Side-chain swaps in a nanobody against Nocardia Cse2/CasB

The target is Cse2/CasB, a type I-E CRISPR-associated protein from Nocardia. The site lies in its N-terminal region, where helices and loops present small nonpolar, aromatic and charged side chains. The binder is a 118-residue nanobody. All structures and binding outcomes here are computer predictions, not measurements.

Target sequence: MSAQPAVGFDGFYWSDRAAWGGRRPPALVLVGLRRAAAQPPGTSPSMWPYLSTLTRNGFVGDDLHAEHIALGIFAAHQRVRRDPVHVQGREFAAVLGRVRAHDPGMTPGLDRRFAAAATSATRTELATHLHSLIARLRPLRKSGFDYDQLYQDIRDWEDQELSPQIRRRWESRYFIAERASAGHPVTAFLTSLNTQELHGEQ

Starting nanobody: QVQLVESGGGLVQPGGSLRLSCVDSRSISDFNSMNWYRQAPGKERELVAALLPNGATYYADSVKGRFTISRDNAKNTVYLQMRDLKPEDTAVYYCNLRNVRSRGPSPWGQGTQVTVSS

In silico complex, binder last:
């Protein structure tokens, strides 16, 4: 699993500051990327020049699907922020965990949305919940996180061997303070929350 | 070391033409897209034209119909043919390759100045 050094070599667009020509991507580019994200991967010409995984034959593999989703999330997040929102090494779930720990008013809604994302079966389902999560993060200062890592997690989300490890890492980072103090089974908590929501509809 | 060398810029009157060249010492087939950007003083760098892996081309609205991107495989050269130049086209023009899997440094050159004035 360590054969992924090339992902960040020239950088995906979210880290390609030379292409921006400034402190952040041009606003018009971000608008185009956000609109393209609502379309099937690889089908929007406005996103094509900013994709690094577009193939000559048009095949939509895991790489392209993940980049499409990550670019869309990036565009939605970056558009409202003055400073770059890609922060190498800062894990997405850890950023959510910090918000959870420091803003009790947000915790019930955040827990529900995080659970929906973490239990998504497909990349398409995950993307929907990521947009919901980013909507809660983007007004906040210091809400940036590692988009390379998010891309990799999305890419591997449907891999039978890797996905369980990714989900456990997300869970650990999101609940770090409670896990350290109590040792509670966080997975059981997320499952219980989803079950209560479903039965409540009956 | 990968080096991209832009050339062909200069001073031209409105309505004039220039052809910019971008030469890469590596095989051009190692990248996903070949791009031309421009940056005017105090402005953001903007994508002007791209030749994409599937053979399609992209042009910014401000240059569509006036600029043409093309490739000469025998010379490992990408061209930007600029026609009907306007004062708004004044900028430093850069070529760039986008490829996550490419080996070597990021391929930005020094750029070539295009100045359109009467």
């Amino acid at each position: 699993m360590s054969a992924q050094p090339a992902v960040g070599f020239d950088g995906f667009y979210w880290s390609d500051r030379a292409a921006w020509g400034g402190r952040r991507p041009p606003a018009l580019v971000l608008v185009g990327l956000r609109r393209a994200a609502a379309q099937p991967p690889g089908t929007s010409p406005s996103m094509w020049p900013y994709l690094s995984t577009l193939t000559r034959n048009g095949f939509v593999g895991d790489d392209l699907h993940a980049e499409h989703i990550a670019l869309g999330i990036f565009a939605a997040h970056q558009r409202v922020r003055r400073d770059p929102v890609h922060v190498q090494g800062r894990e997405f779930a850890a950023v959510l965990g910090r918000v959870r720990a420091h803003d009790p008013g947000m915790t019930p809604g955040l827990d529900r949305r995080f659970a929906a994302a973490a239990t998504s079966a497909t990349r398409t389902e995950l993307a929907t919940h990521l947009h919901s999560l980013i909507a809660r993060l983007r007004p906040l200062r210091k809400s940036g996180f590692d988009y390379d890592q998010l891309y990799q997690d999305i890419r591997d989300w449907e891999d039978q061997e890797l996905s369980p490890q990714i989900r456990r890492r997300w869970e650990s980072r999101y609940f770090i303070a409670e896990r350290a103090s109590a040792g509670h089974p966080v997975t059981a908590f997320l499952t219980s929350l989803n079950t209560q929501e479903l039965h409540g509809e009956q | 070391q990968v080096q991209l060398v832009e050339s062909g810029g200069g001073l031209v009157q409105p309505g004039g033409s220039l052809r910019l060249s971008c030469v890469d010492s590596r095989s051009i087939s190692d990248f996903n897209s070949m791009n031309w950007y421009r940056q005017a003083p105090g402005k953001e760098r903007e994508l002007v034209a791209a030749l994409l892996p599937n053979g399609a081309t992209y042009y910014a609205d401000s240059v569509k119909g006036r600029f043409t991107i093309s490739r000469d495989n025998a010379k490992n050269t990408v061209y930007l043919q600029m026609r009907d130049l306007k004062p708004e086209d004044t900028a430093v023009y850069y070529c760039n390759l986008r490829n996550v899997r490419s080996r070597g440094p990021s391929p930005w050159g020094q750029g070539t100045q295009v100045t359109v004035s009467s």

Numbering is sequential along each chain and follows no antibody scheme. At the start, the nanobody's framework rests on target A18, A19 and P49, and CDR2 covers target W48, P49 and R56. CDR1 hydrogen-bonds to target S52 and R56, while CDR3 reaches target F12, D16, Y50 and S52. Each mutant is made from the best nanobody so far, the incumbent, and compared with it.

1. V100H replaces a CDR3 valine lying against target F12 and S52. Predicted binding goes up, and the swap is kept. The histidine hydrogen-bonds to the backbone of target S52 and trades F12 for T53, while framework E44 gains contact with target P26. A polar ring may suit this loop's exposed backbone better than valine does.

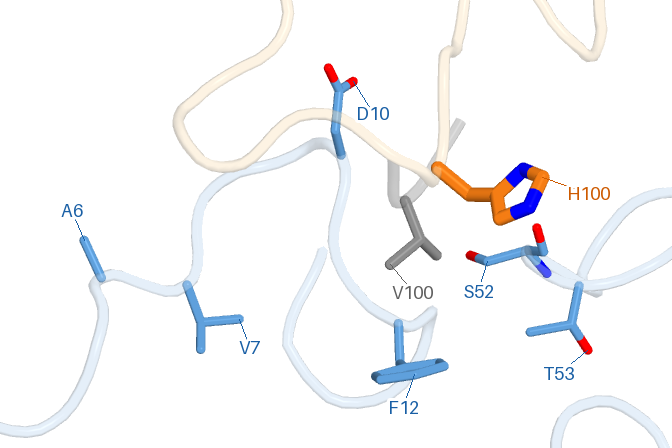
V100H near target F12, S52 and T53, with the old side chain gray, the new one orange and target residues blue. Only one of the repeated predictions is pictured each time, with dashes for its possible hydrogen bonds; some don't hold up in repeat predictions, and the text doesn't count them.

2. S106N replaces a CDR3 serine that hydrogen-bonds to target D10. Judged against the incumbent, the mutant's modelled hold is firmer, and it takes over. The asparagine has no stable target partner in this model, so the contacts do not explain the gain.

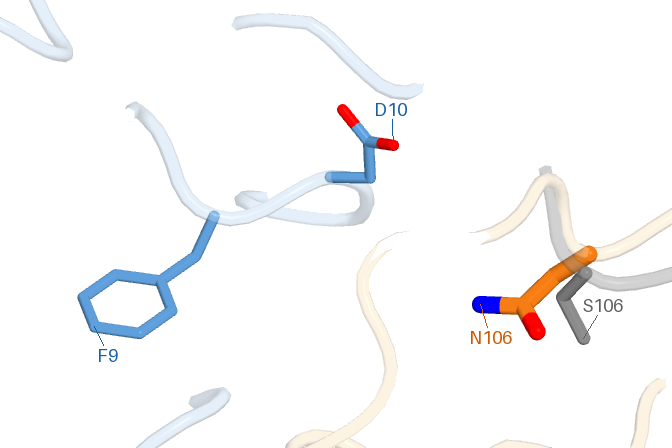
S106N beside target F9 and D10.

3. H100F and R101S alter CDR3, where the histidine hydrogen-bonds to target S52 and the arginine makes no lasting contact. The pair is computed to bind more tightly, and both are carried forward. The pose shifts: F100 lies against target A3, Q4, P5, F9 and T53 and forms a backbone hydrogen bond with A6, which S101 grazes. Burial of the phenyl ring may help, but neither swap is tested alone.

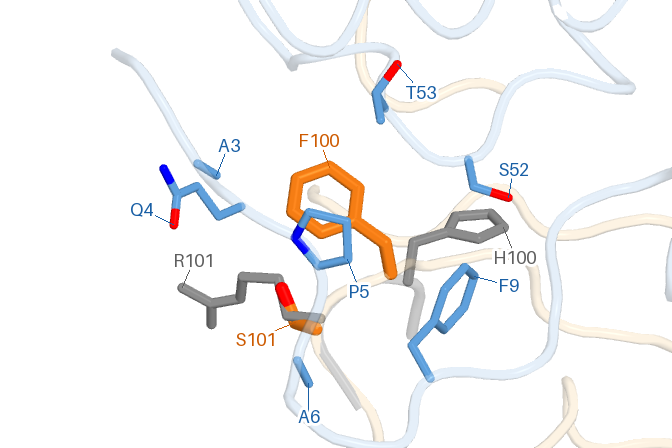
H100F and R101S with target A3, Q4, P5, A6, F9 and T53.

4. L52F enlarges a CDR2 leucine resting on target W48. Predicted binding goes down sharply, and leucine stays. The phenylalanine reaches target W48, P49 and L54, and framework R45 gains packing against target A18. However, binder L47 loses target Y50, and binder R98 loses target L51 and S52. The ring seems to make room for itself at the expense of contacts elsewhere.

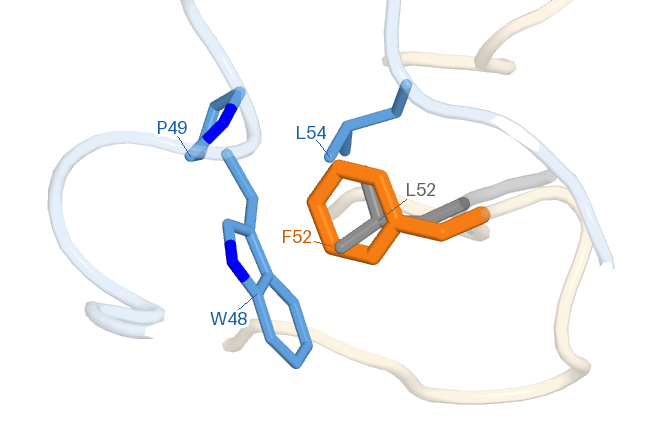
L52F with target W48, P49 and L54.

5. L52Y and P53L replace CDR2 residues touching target W48 and L54, respectively. Against the incumbent, the predicted hold is far looser, and both are dropped. The mutant cannot be placed reliably on the target. Extra bulk at 52 would fit the phenylalanine result, though losing proline could also reshape the loop.

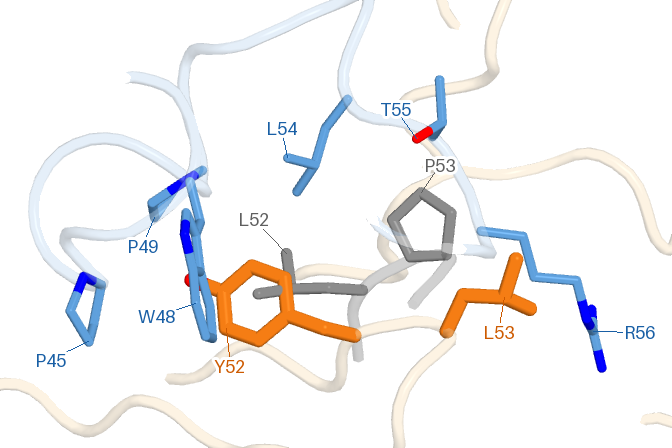
L52Y and P53L near target W48, P49, L54 and R56.

6. P53W changes only the CDR2 proline that sits against target L54. Computed binding is much weaker, and the incumbent stands. The tryptophan spreads over target L54, T55 and R56 and hydrogen-bonds to the R56 backbone. The pose shifts, bringing binder A50 onto target P49. These added contacts apparently cannot replace the compact shape or backbone restraint of proline.

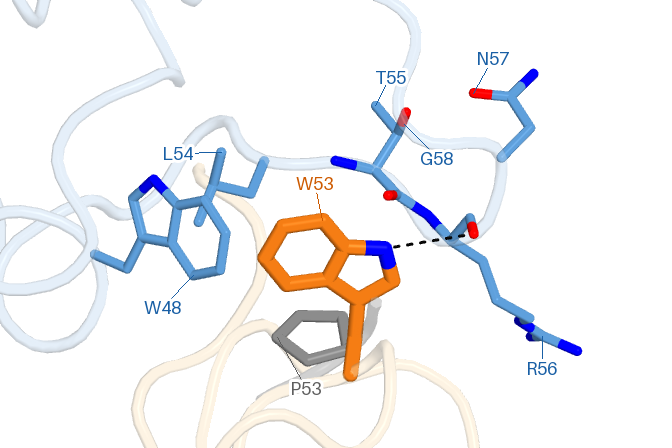
P53W with target W48, L54, T55 and R56.

7. A56I enlarges a CDR2 alanine lying on target W48. Predicted binding falls steeply, so alanine remains. Isoleucine still meets W48, but binder R98 loses target L51, and binder N106 loses a hydrogen bond it has by now formed with the backbone of target G11. The larger side chain may nudge the nanobody enough to disturb CDR3.

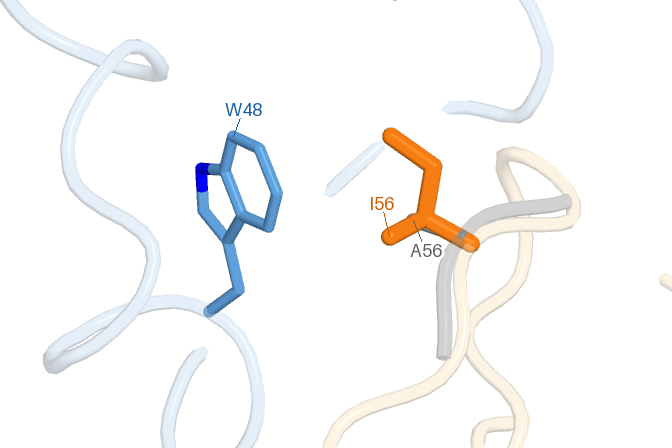
A56I beside target W48.

8. G104Y and P105F put two aromatic residues into CDR3. The glycine makes backbone hydrogen bonds with target G8 and D10, and the proline brushes D10. The modelled hold is far looser than the incumbent's, and neither is kept. Both rings only skim target F9 and D10, those hydrogen bonds disappear, and binder P53 loses target L54. Glycine probably lets the backbones approach closely, though either swap could be responsible.

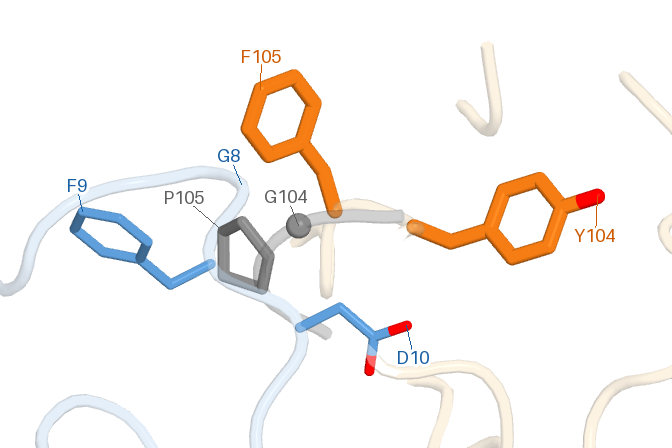
G104Y and P105F with target G8, F9 and D10, the old binder laid onto the new pose.

9. N99S shortens a CDR3 asparagine in marginal contact with target F9 and S52. Predicted binding stays about level, and the incumbent is retained. Serine merely grazes F9, suggesting that this side chain contributes little to the interface.

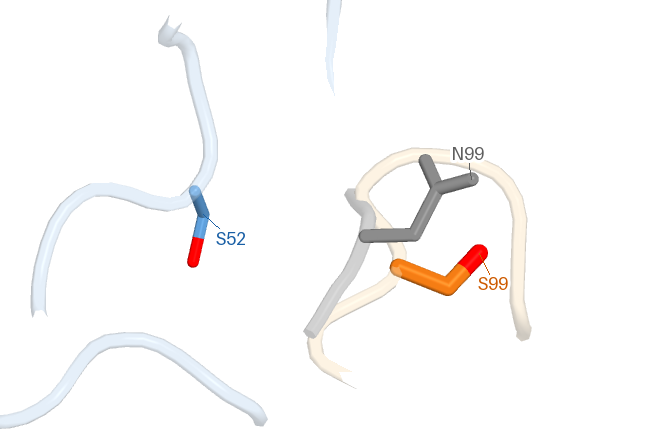
N99S near target S52.

10. R98N replaces a CDR3 arginine that forms a salt bridge with target D16, hydrogen-bonds to the backbones of G11 and P49, and lies along Y50, L51 and S52. Judged against the incumbent, the predicted hold is far looser, and arginine stays. No dependable binding geometry emerges. Asparagine is neutral and probably too short to link these partners.

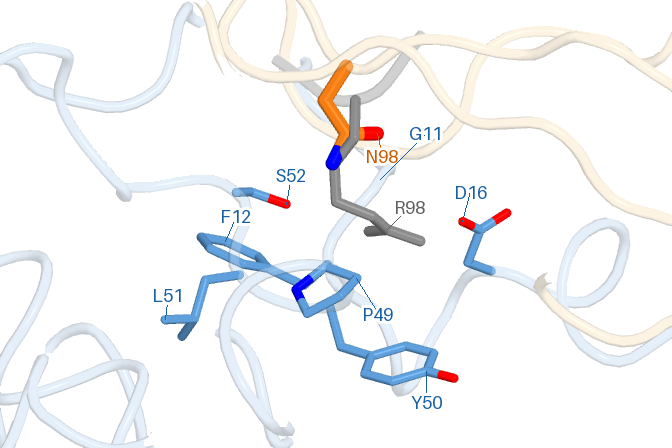
R98N laid onto the earlier design's pose, with target G11, D16, P49 and Y50.

11. R98Y and R103M replace that same arginine and a second CDR3 arginine, which hydrogen-bonds to the backbone of target V7 and touches G8. Computed binding is much weaker, and both are discarded. The mutant's placement is too uncertain to assign contacts. Tyrosine cannot form the salt bridge with target D16, which may be enough to explain the loss, but the share due to R103M is unknown.

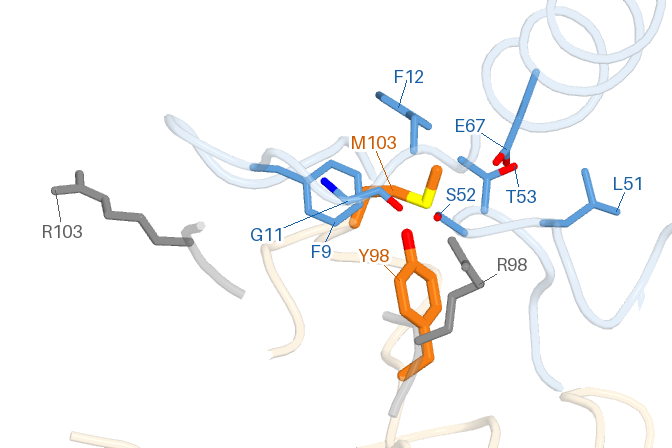
R98Y and R103M laid onto the earlier design's pose, with target F9, G11, F12, L51 and S52.

12. A56G removes the CDR2 methyl group that touches target W48. Predicted binding is essentially unchanged, and the swap is not adopted. Glycine has no consistent target contact, while binder D30 gains one with target R56. The methyl group appears dispensable.

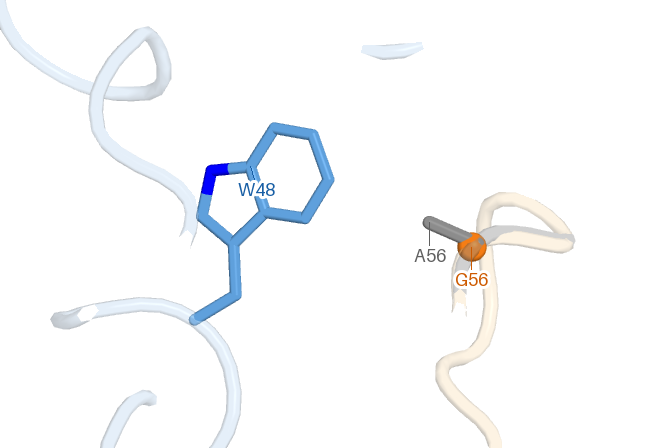
A56G beside target W48.

13. A50V enlarges a CDR2 alanine that just reaches target P49. The modelled hold is far looser than the incumbent's, and alanine is retained. No trustworthy pose is available to show why. One possibility is that a branched side chain has no room between the nanobody's surface and the target's proline ring.

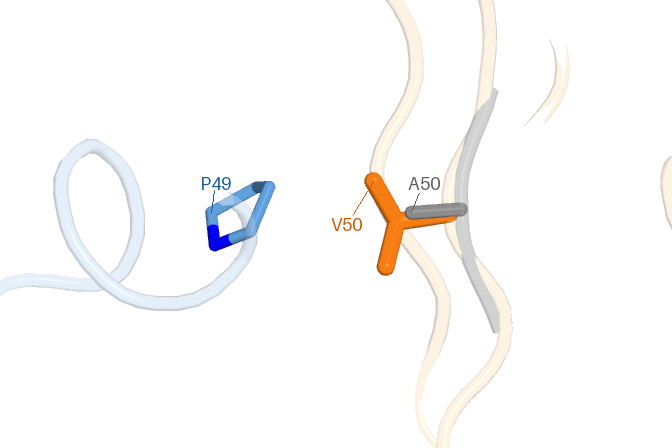
A50V laid onto the earlier design's pose, with target P49.

14. Y58H and S102G replace a CDR2 tyrosine resting on target P49 and a CDR3 serine that skims target A6 and F9. Computed binding is tighter, and this mutant becomes the incumbent. H58 stays on P49, while G102 forms backbone hydrogen bonds with target D10 and G11. Binder S101 now pairs with the backbone of target S52, and binder N32 rests on S52 and hydrogen-bonds to the backbone of target L54. Binder R98 gives up target L51. Glycine's flexibility may let CDR3 settle closer, although its effect is not separated from that of Y58H.

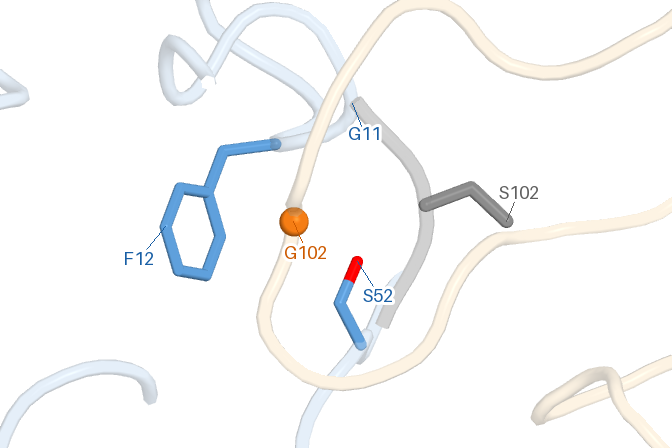
S102G with target G11, F12 and S52, the old binder laid onto the new pose.

15. P105N replaces the CDR3 proline, now seated against target D10. Predicted binding goes down, and proline stays. Asparagine makes only glancing contact with D10, and binder G102 loses its backbone hydrogen bond to that residue. Proline may hold this glycine-rich loop in a shape suited to backbone pairing.

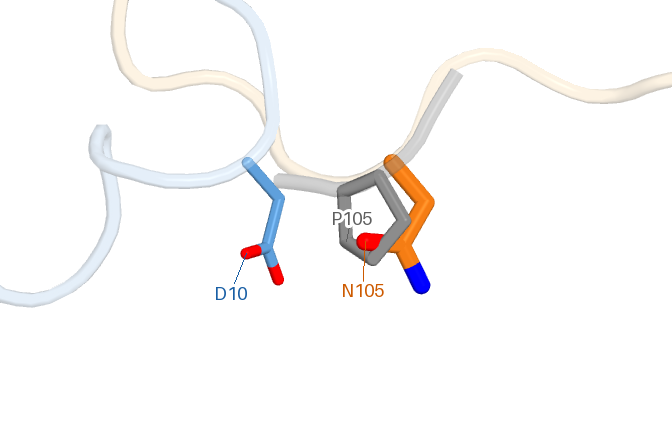
P105N beside target D10.

16. A56T puts a small, branched, polar residue in place of the CDR2 alanine on target W48. The modelled hold is neither clearly firmer nor looser, and the incumbent stands. Threonine only brushes W48. Since glycine and threonine are both tolerated, isoleucine's penalty more likely comes from its size than from branching alone.

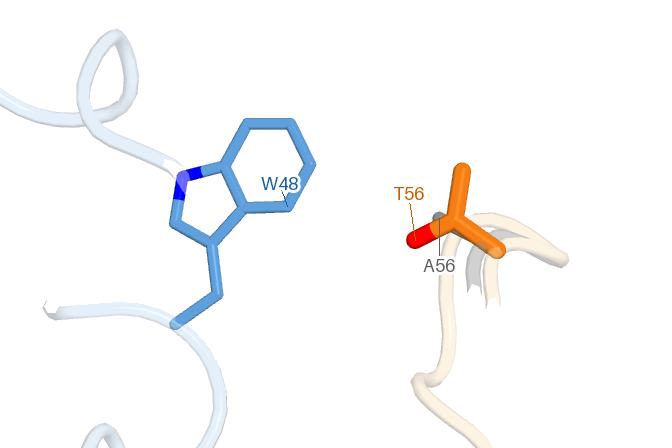
A56T beside target W48.

17. N54T and R98S replace a CDR2 asparagine touching target R56 and the CDR3 arginine that links target G11, D16, P49, Y50 and S52. Computed binding is much weaker, and neither is kept. The model settles on no reliable arrangement. Loss of the arginine is the likelier cause, given R98N, but N54T is not tested separately.

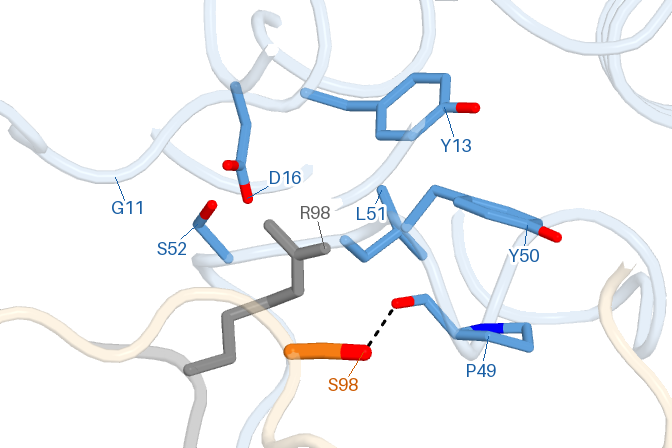
R98S with target G11, D16, P49, Y50 and S52.

18. P53E and N54E introduce two acidic residues where CDR2 touches target L54 and R56. Predicted binding drops sharply, and the incumbent is retained. E53 forms a salt bridge with target R56, and E54 lies against the same arginine. Meanwhile binder A56 loses target W48, and binder G102 and G104 lose backbone hydrogen bonds to target D10 and G11, respectively. The charge pairing apparently cannot offset the disturbance to both loops.

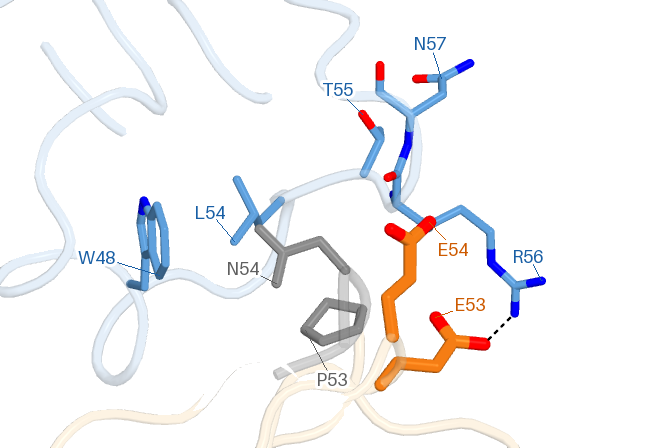
P53E and N54E with target W48, L54, T55 and R56.

The best design overall is mutant 14, which carries Y58H, V100F, R101S, S102G and S106N relative to the start. It is predicted to bind far better than the starting nanobody, and its interface is modelled with confidence.

Final nanobody: QVQLVESGGGLVQPGGSLRLSCVDSRSISDFNSMNWYRQAPGKERELVAALLPNGATHYADSVKGRFTISRDNAKNTVYLQMRDLKPEDTAVYYCNLRNFSGRGPNPWGQGTQVTVSS

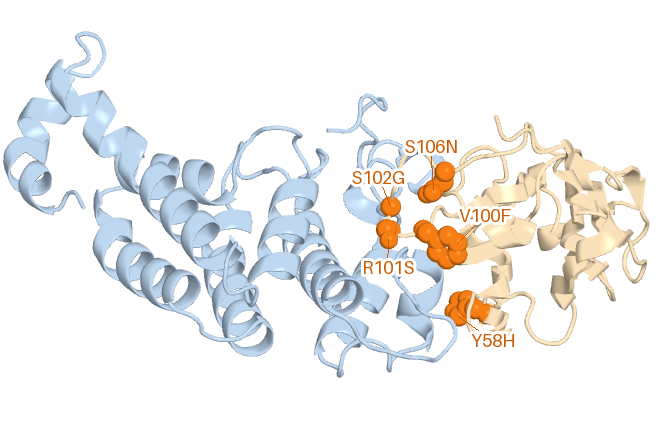
The final complex, with the target pale blue, the binder pale orange and side chains that differ from the start as orange spheres.

The predictions favor a binder anchored by arginine at 98, whose length and charge let it reach target D16 and the backbones of G11 and P49. Every mutant lacking it fares far worse. Further along CDR3, they favor glycines at 102 and 104 for backbone pairing with target G8, D10 and G11, supported by proline at 105. Asparagine suits 106, where it ends up hydrogen-bonded to target G11 and D16. Binder F100, S101, H58 and G102 all arrive in paired swaps, so their individual value is uncertain, and F100 is not among the final contacts.

Around target W48, P49 and L54, the predictions favor compact nonpolar CDR2 residues: alanine at 50, leucine at 52 and proline at 53. Position 56 accepts glycine, alanine or threonine, and a ring at 58 covers target P49. Framework Y37, R45, L47 and W108 complete the surface against target A18, A19 and P49, though they are never varied. The changes to avoid are removing R98, adding bulk at 50, 52 or 53, going beyond threonine's size at 56, and placing paired aromatics at 104 and 105 or paired acids at 53 and 54. Extra local contacts, even a salt bridge, do not by themselves improve predicted binding at this site.